The starting design was a 71-residue minibinder, modelled against an AraC effector-binding domain-containing protein from Desulfomicrobium.

Target sequence: MQIQRKNIPAAMVLESAATLTIPEIAAFAGKVIPMLLAEAESRGMAVTGPCIFTYDGCDGSPDKEFSLTVSFPVDACRGQGAFICKEVPAHECLCTDYRGPINGIGPAWSAFTPLALQQGLALQPVGREVYVEWIDQNNAENLVELQIPLQK

Starting binder sequence: NGYFKVLEEVKKRMEELVKIVKETKDEEEKEEAKEEIRNILAYLKYNVRFYKNKIAKKLYEKYEKIYKKLQ

Here is the predicted structure of the unmutated complex.
Amino acid sequence: MQIQRKNIPAAMVLESAATLTIPEIAAFAGKVIPMLLAEAESRGMAVTGPCIFTYDGCDGSPDKEFSLTVSFPVDACRGQGAFICKEVPAHECLCTDYRGPINGIGPAWSAFTPLALQQGLALQPVGREVYVEWIDQNNAENLVELQIPLQK
Amino acid sequence: NGYFKVLEEVKKRMEELVKIVKETKDEEEKEEAKEEIRNILAYLKYNVRFYKNKIAKKLYEKYEKIYKKLQ
């Protein structure tokens, strides 16, 4: 597994957040992703990049609640609607690529997290999944970048 | 996780929603179903434009035409 350190530029994002457990992710995401994309269109915002899942306080336990934010980068925040549009500031992260079907993402986090901690850097208790390439839930060619932001 | 189970379920859900729009006598249920169809069309369009997904393209073209006839 190759780990990289990189800079993430500031971005405007349209987002929806919930407090939930791991088994509840699928229902929340399946509901809000179509709604976010429809709202961006109705508010006149162009979606400029991949969907991002941001996990705050998740430790892999199926019983623990954590904050999940589902977001899309947009060209600018315009209009008003049900979802928050805001700036995510520039930051640094440790990252690694996961290529494969969706059911391998959990194992990929389990492999990545200890290696990231071994780097000796101050890490936020946050994980980000950037869905760089997407074909289908079972497709071996899906590409998800796993990110752990650094503390300042 | 849930983001990625959608295309097989999207087709099934769209079939359900189209049936609701055609058959329901409840105007609130009808409008909610139409709204969900629009949301799913936006999702399919994004998958076509951003990911070049051929399955999403076929679904989008089919259901955009169906949705226009439901207006």
């Amino acid at each position: 597994m190759q780990i990289q350190r990189k800079n993430i530029p500031a971005a405007m994002v349209l987002e929806s957040a919930a407090t939930l457990t791991i088994p509840e992710i699928a229902a929340f995401a399946g509901k809000v992703i179509p709604m976010l994309l429809a709202e961006a269109e109705s508010r006149g915002m162009a979606v400029t990049g991949p969907c991002i899942f941001t996990y705050d306080g998740c430790d892999g336990s199926p019983d623990k609640e954590f904050s999940l934010t589902v977001s899309f980068p947009v060209d600018a925040c315009r209009g008003q609607g049900a979802f928050i549009c805001k700036e995510v500031p520039a930051h640094e992260c440790l990252c690694t690529d996961y290529r494969g079907p969706i059911n391998g993402i959990g194992p990929a986090w389990s492999a990545f997290t200890p290696l990231a901690l071994q780097q000796g850097l101050a890490l936020q208790p946050v994980g980000r999944e950037v869905y760089v390439e997407w074909i289908d839930q079972n497709n071996a060619e899906n590409l998800v970048e796993l990110q752990i932001p650094l503390q300042k | 996780n849930g983001y990625f189970k959608v295309l097989e379920e999207v087709k099934k859900r769209m079939e359900e929603l189209v049936k609701i729009v055609k058959e329901t006598k409840d105007e609130e249920e009808k409008e909610e179903a139409k709204e969900e169809i629009r949301n799913i069309l936006a999702y399919l369009k994004y998958n076509v434009r951003f990911y070049k997904n051929k399955i999403a393209k076929k679904l989008y073209e089919k259901y955009e035409k169906i949705y226009k006839k439901l207006q």

All structures and binding outcomes here are computed predictions, and none was measured.

The binder met the target mainly through its N-terminal loop and its second helix. In the loop, Y3 and F4 lay among the target's I33, F53, I102, Y131 and W134. Along the helix, N39, A42, Y43 and Y46 covered the target helix around P34, L37 and A38, while K45 formed a salt bridge with target E41. Further along, F50 and Y51 reached target P50 and W134, respectively. This design was the first template, the best design so far, on which each new swap was made.

The first variant, V6->S, had stronger predicted binding and became the template. Neither side chain at this loop position held steady contact with the target. Nearby, binder F4 gained contact with target C51 and F53, while Y3 lost target I33 and C51. A small polar residue may have let the loop settle differently, so any benefit was probably indirect.

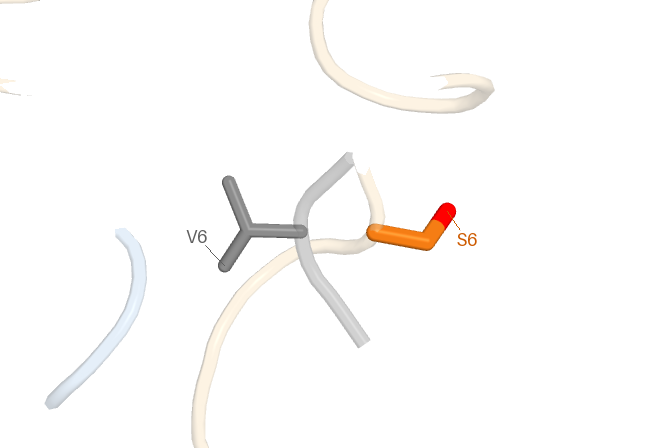
The V6->S swap, with the old side chain in gray and the new in orange; target residues, blue in close-ups, are too distant to appear here. Dashes in these pictures mark polar contacts in a single prediction; the text counts only contacts that most of the models share.

G2->S outperformed the template in silico and was also carried forward. Glycine had only grazed target I102, whereas serine rested against target Q137 and formed a backbone hydrogen bond to it. Serine is less flexible than glycine, and may have helped fix the start of the loop in place.

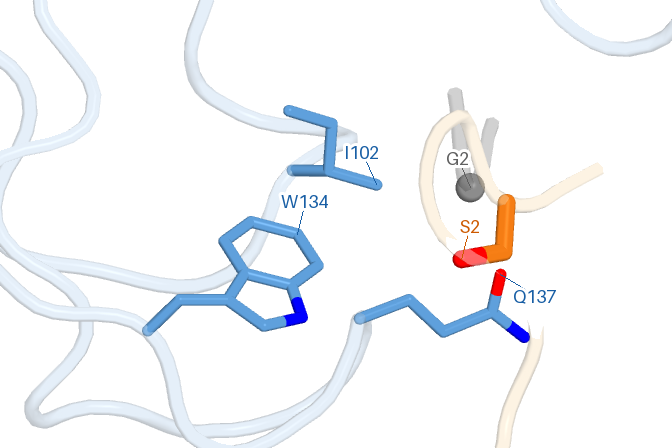
G2->S beside target I102, W134 and Q137.

With K5->Y, predicted binding was weaker. The loop lysine had brushed target G30, and the tyrosine was just as loosely placed by target Q137. The ring found no firm seat, but such faint contacts do not explain the loss.

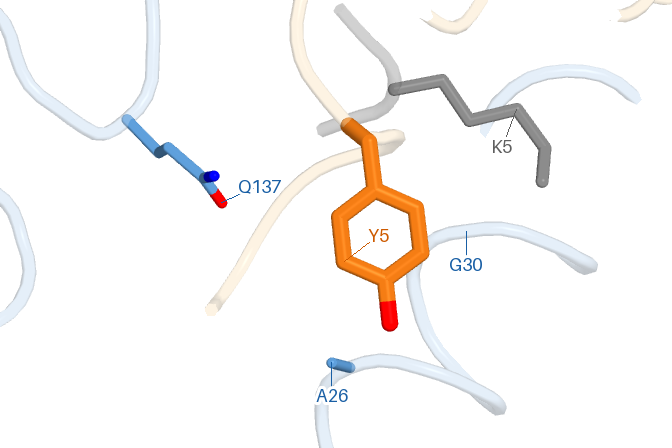
K5->Y with target A26, G30 and Q137.

In the second helix, A42->L was expected to hurt badly. Alanine had nestled against target L37 and A38. Leucine met A38 and E41 instead, and binder N39, a turn away, lost its hold on target P34, M35 and A38. The larger side chain probably wedged the helices apart.

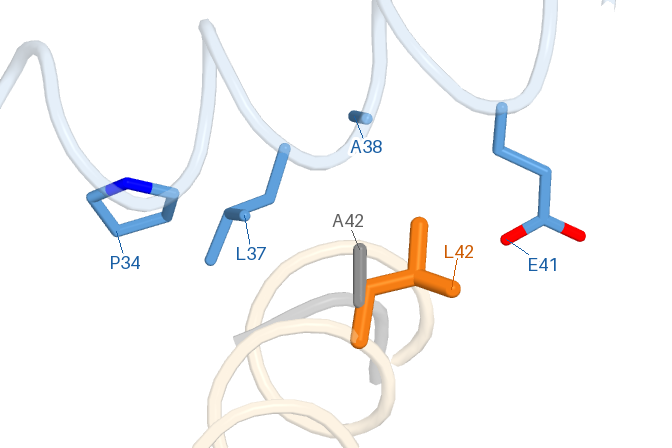
A42->L opposite target P34, L37, A38 and E41.

N1->S left predicted binding about the same, and the template kept its asparagine. Both residues merely skimmed target A26 and Q137, consistent with a loosely engaged chain end.

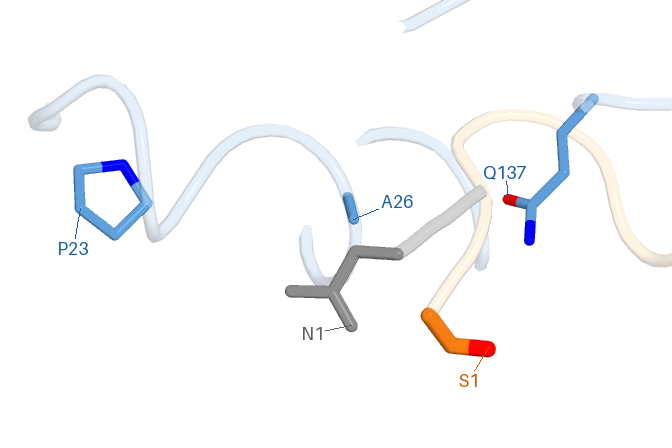
N1->S near target P23, A26 and Q137.

The Y51->R variant underperformed in silico by a wide margin. At the end of the second helix, tyrosine had hydrogen-bonded to the backbone of target Y131 and lain against E133 and W134. Arginine still touched W134 and bonded to its backbone, but gave up Y131 and E133. A flexible, charged chain seemed a poor replacement for a rigid ring that positioned a hydroxyl.

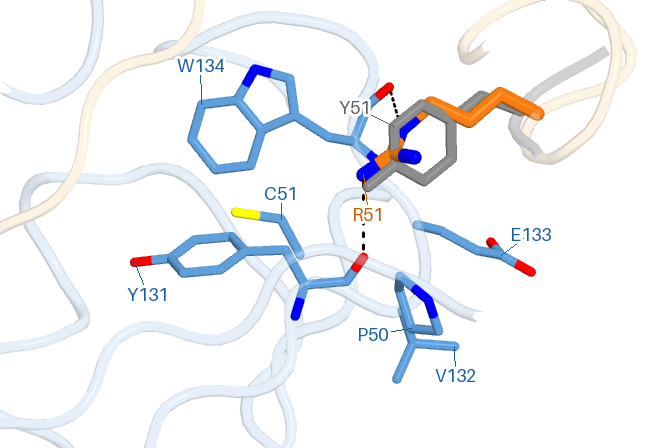
Y51->R with target residues including Y131, E133 and W134.

Back in the loop, Y3->M made little difference to predicted binding and was not kept. Tyrosine had contacted target I25, A26, F53 and I102. Methionine retained all but I25, and added target Y131 and a backbone-to-backbone hydrogen bond with G30. The gains and losses apparently balanced.

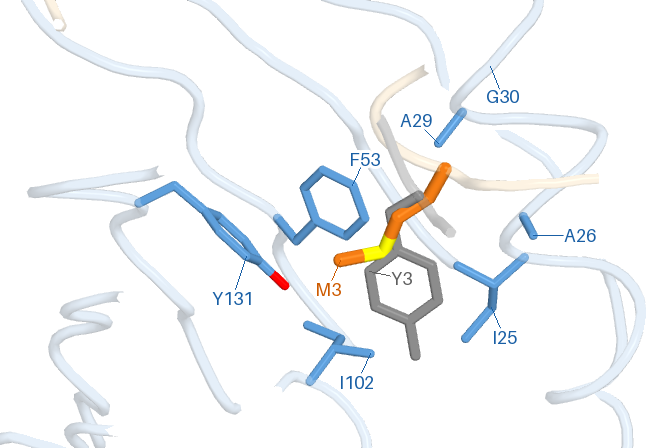
Y3->M among target I25, A26, G30, F53, I102 and Y131.

Y3->I performed on a par with the template in silico. Isoleucine lost target I25 and A26 but kept F53 and I102 and reached Y131, suggesting that a branched aliphatic group could serve this nonpolar patch as well as a ring.

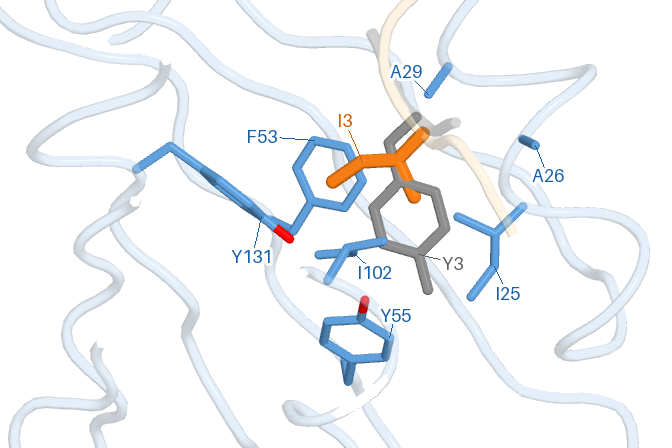
Y3->I with target I25, A26, F53, I102 and Y131.

Predicted binding was far weaker after A42->V. Valine preserved alanine's contacts with target L37 and A38, although binder N39 lost target M35. The contact changes alone hardly account for so large a drop. Together with the leucine result, it pointed to a gap with little room for more than a methyl group.

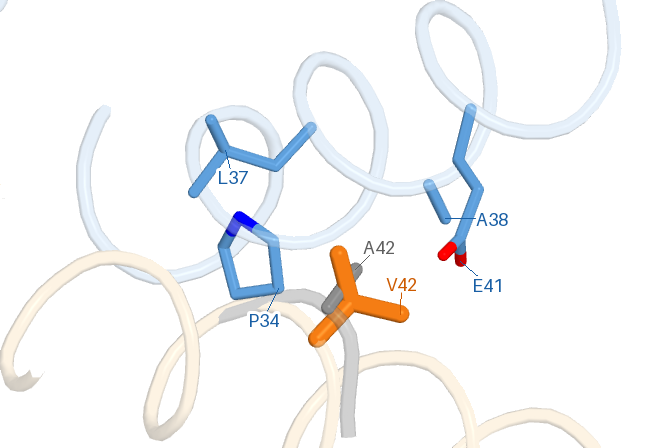
A42->V facing target P34, L37, A38 and E41.

The Y3->L swap was expected neither to help nor to hurt. Leucine held the tyrosine's contacts with target I25, F53 and I102 and traded A26 for Y131, covering much the same hydrophobic surface.

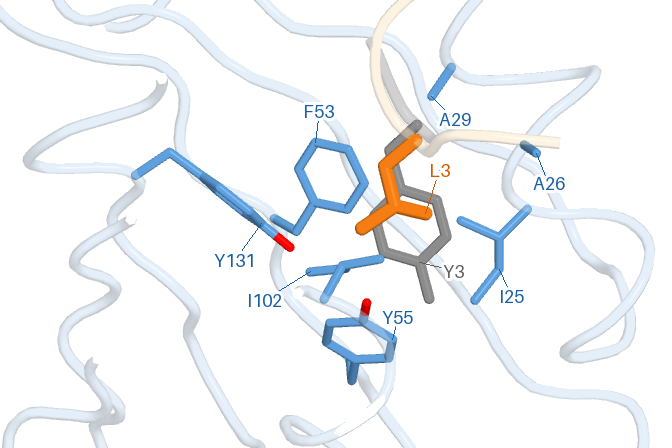
Y3->L among target I25, A26, F53, I102 and Y131.

With Y3->N, predicted binding was essentially unchanged, so tyrosine stayed. Asparagine lost target I25, A26 and I102, but still touched F53 and hydrogen-bonded to Y131. Since even a small polar residue sufficed, the interface appeared to depend little on the hydrophobic bulk at this position.

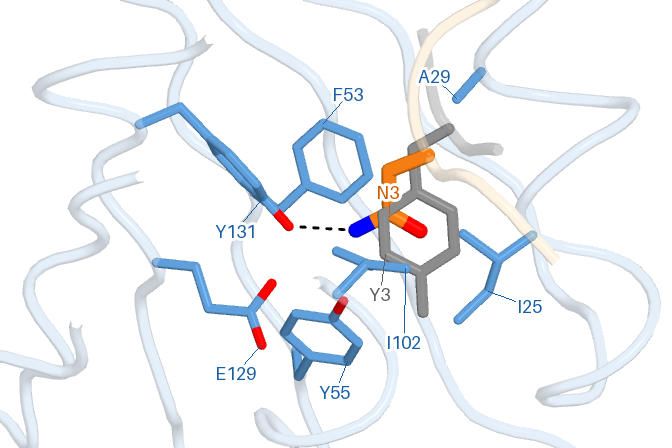
Y3->N with target I25, F53, I102 and Y131.

At the neighbouring loop position, F4->V underperformed in silico. Phenylalanine had spanned target I33, C51, Y131 and W134, of which valine reached only W134. Binder S2 also stopped resting against target Q137. Valine was probably too short to fill this largely hydrophobic pocket.

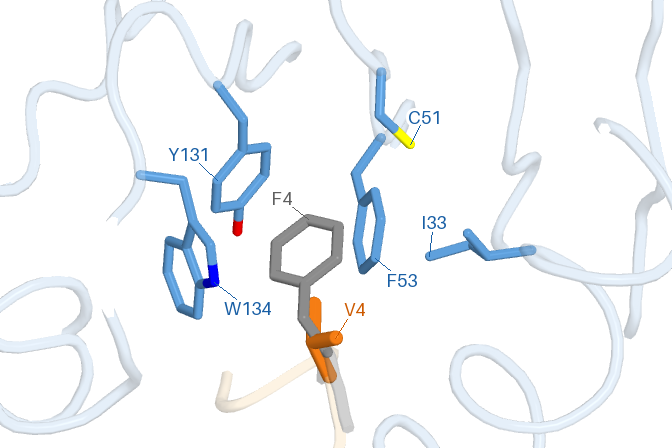
F4->V among target I33, C51, F53, Y131 and W134.

R49->Y, in the second helix, gave weaker predicted binding. Arginine had hydrogen-bonded to the backbone of target V47, while tyrosine found no lasting partner, and binder Y46 lost contact with target P50. Arginine's long reach and hydrogen-bond donors likely suited that stretch of backbone better.

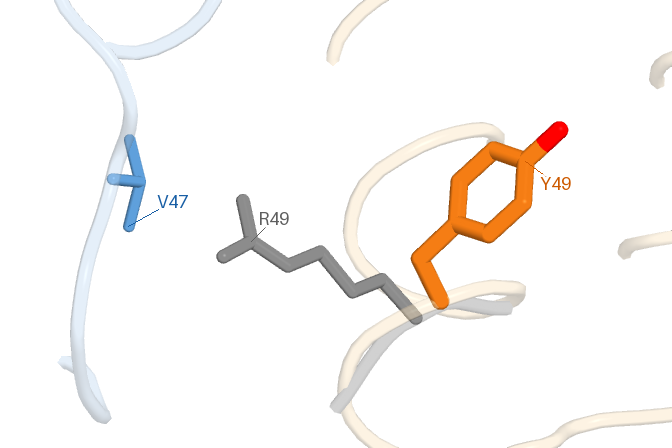
R49->Y next to target V47.

The F4->L swap was expected to hurt. Leucine kept the ring's contacts with target I33, Y131 and W134 but lost C51. Hydrophobic character alone seemed insufficient here without the length and flat face of phenylalanine.

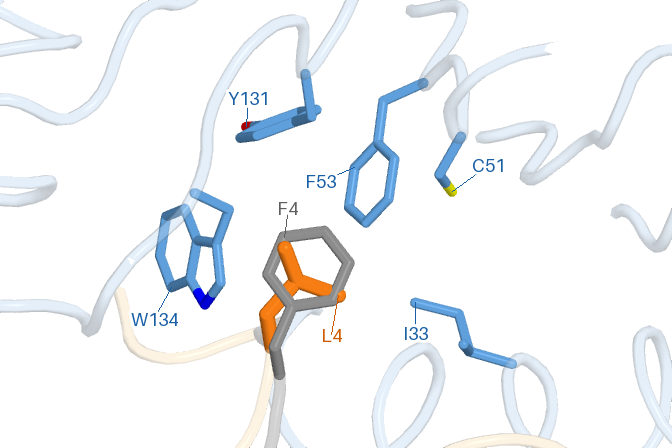
F4->L with target I33, C51, F53, Y131 and W134.

I40->L strengthened predicted binding, and this variant became the template. From the second helix, isoleucine had made only glancing contact with target P34. Leucine settled against that proline, and binder K5 now met it too. Moving the branch point one carbon outward may have improved the fit to the proline ring, and leucine also generally favors helices.

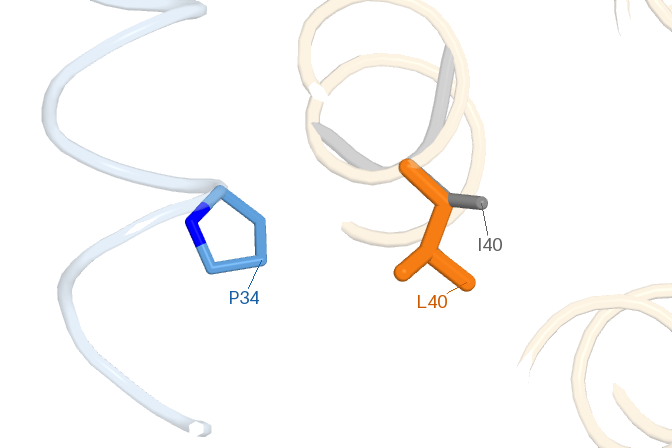
I40->L beside target P34.

The adjacent swap N39->V roughly matched the new template in silico and was not adopted. Valine touched target P34, M35 and A38 just as asparagine had, suggesting that the amide was dispensable. Shifts elsewhere, including the loss of contact between binder L40 and target P34, had no clear net effect, so that contact may not fully explain the previous gain.

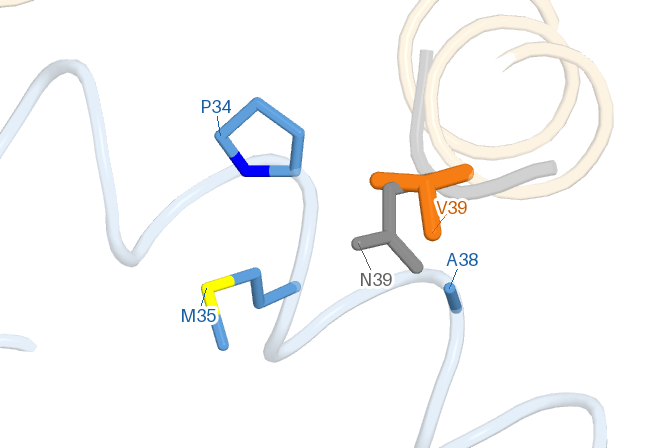
N39->V opposite target P34, M35 and A38.

For Y51->W, predicted binding was weaker. Like tyrosine, tryptophan hydrogen-bonded to the backbone of target Y131 and lay against E133 and W134, so its own contacts leave the decline unexplained. Binder Y46 shifted from target P50 to V47, perhaps a sign that the larger ring disturbed the seating of the helix.

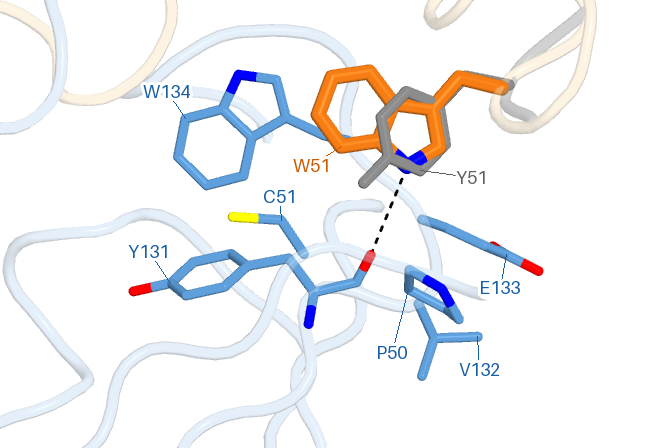
Y51->W with target P50, Y131, E133 and W134.

Y46->S underperformed severely in silico. This helix tyrosine had lain against target L37, P50 and F72 and hydrogen-bonded to the backbone of C51. Serine retained only L37, which binder Y43 no longer touched. The swap kept a hydroxyl but removed the ring, which had presumably both filled the hollow and carried that group to the target backbone.

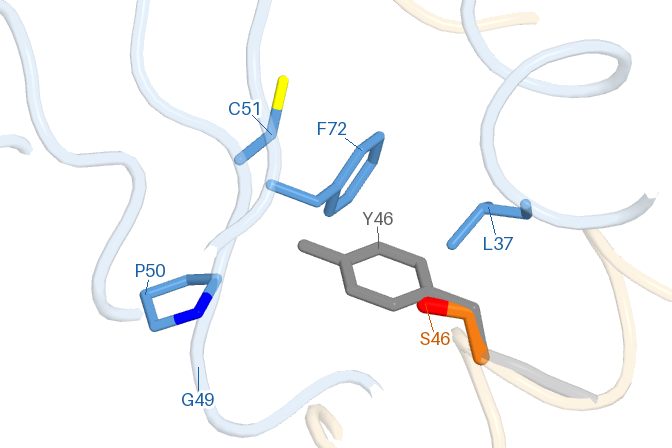
Y46->S among target L37, P50, C51 and F72.

The F4->Y variant had weaker predicted binding. Tyrosine kept target I33, C51, Y131 and W134 but lost F53, and binder K5 came away from target P34. The added hydroxyl may have been hard to accommodate in a pocket that fitted the plain ring.

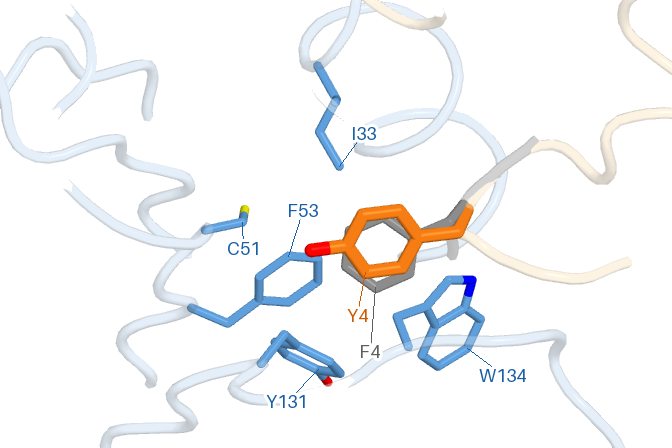
F4->Y with target I33, C51, F53, Y131 and W134.

The best design overall carried V6->S, G2->S and I40->L. It far outperformed the starting design in silico, and its interface was predicted with confidence.

Final binder sequence: NSYFKSLEEVKKRMEELVKIVKETKDEEEKEEAKEEIRNLLAYLKYNVRFYKNKIAKKLYEKYEKIYKKLQ

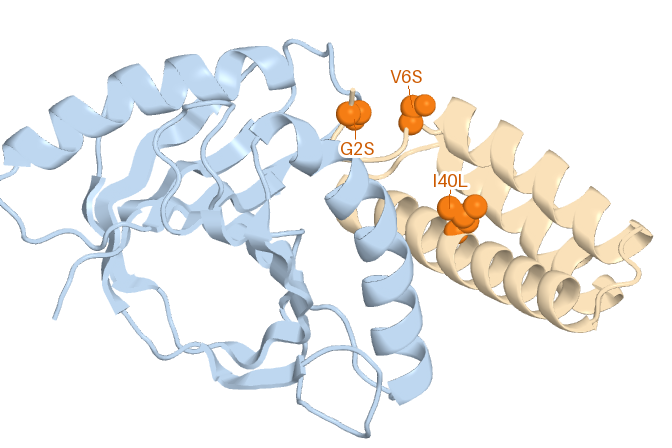
The final complex, with the target in pale blue, the binder in pale orange and the changed side chains S2, S6 and L40 as orange spheres.

The predictions favored a binder anchored by aromatic residues. F4 occupied the pocket lined by target I33, C51, F53, Y131 and W134, while Y46 and Y51 each combined ring contacts with a hydrogen bond to the target backbone. In support, they favored a small alanine at binder position 42, an arginine at 49 to reach the backbone of target V47, a leucine at 40 beside target P34, and serines at loop positions 2 and 6. Binder positions 1, 3 and 39 tolerated every swap tried without gaining from any. The changes most strongly disfavored were added bulk at 42 and loss of the ring at 46 or 51. Valine, leucine or tyrosine at 4, tyrosine at 5 or 49, and tryptophan at 51 were also expected to hurt.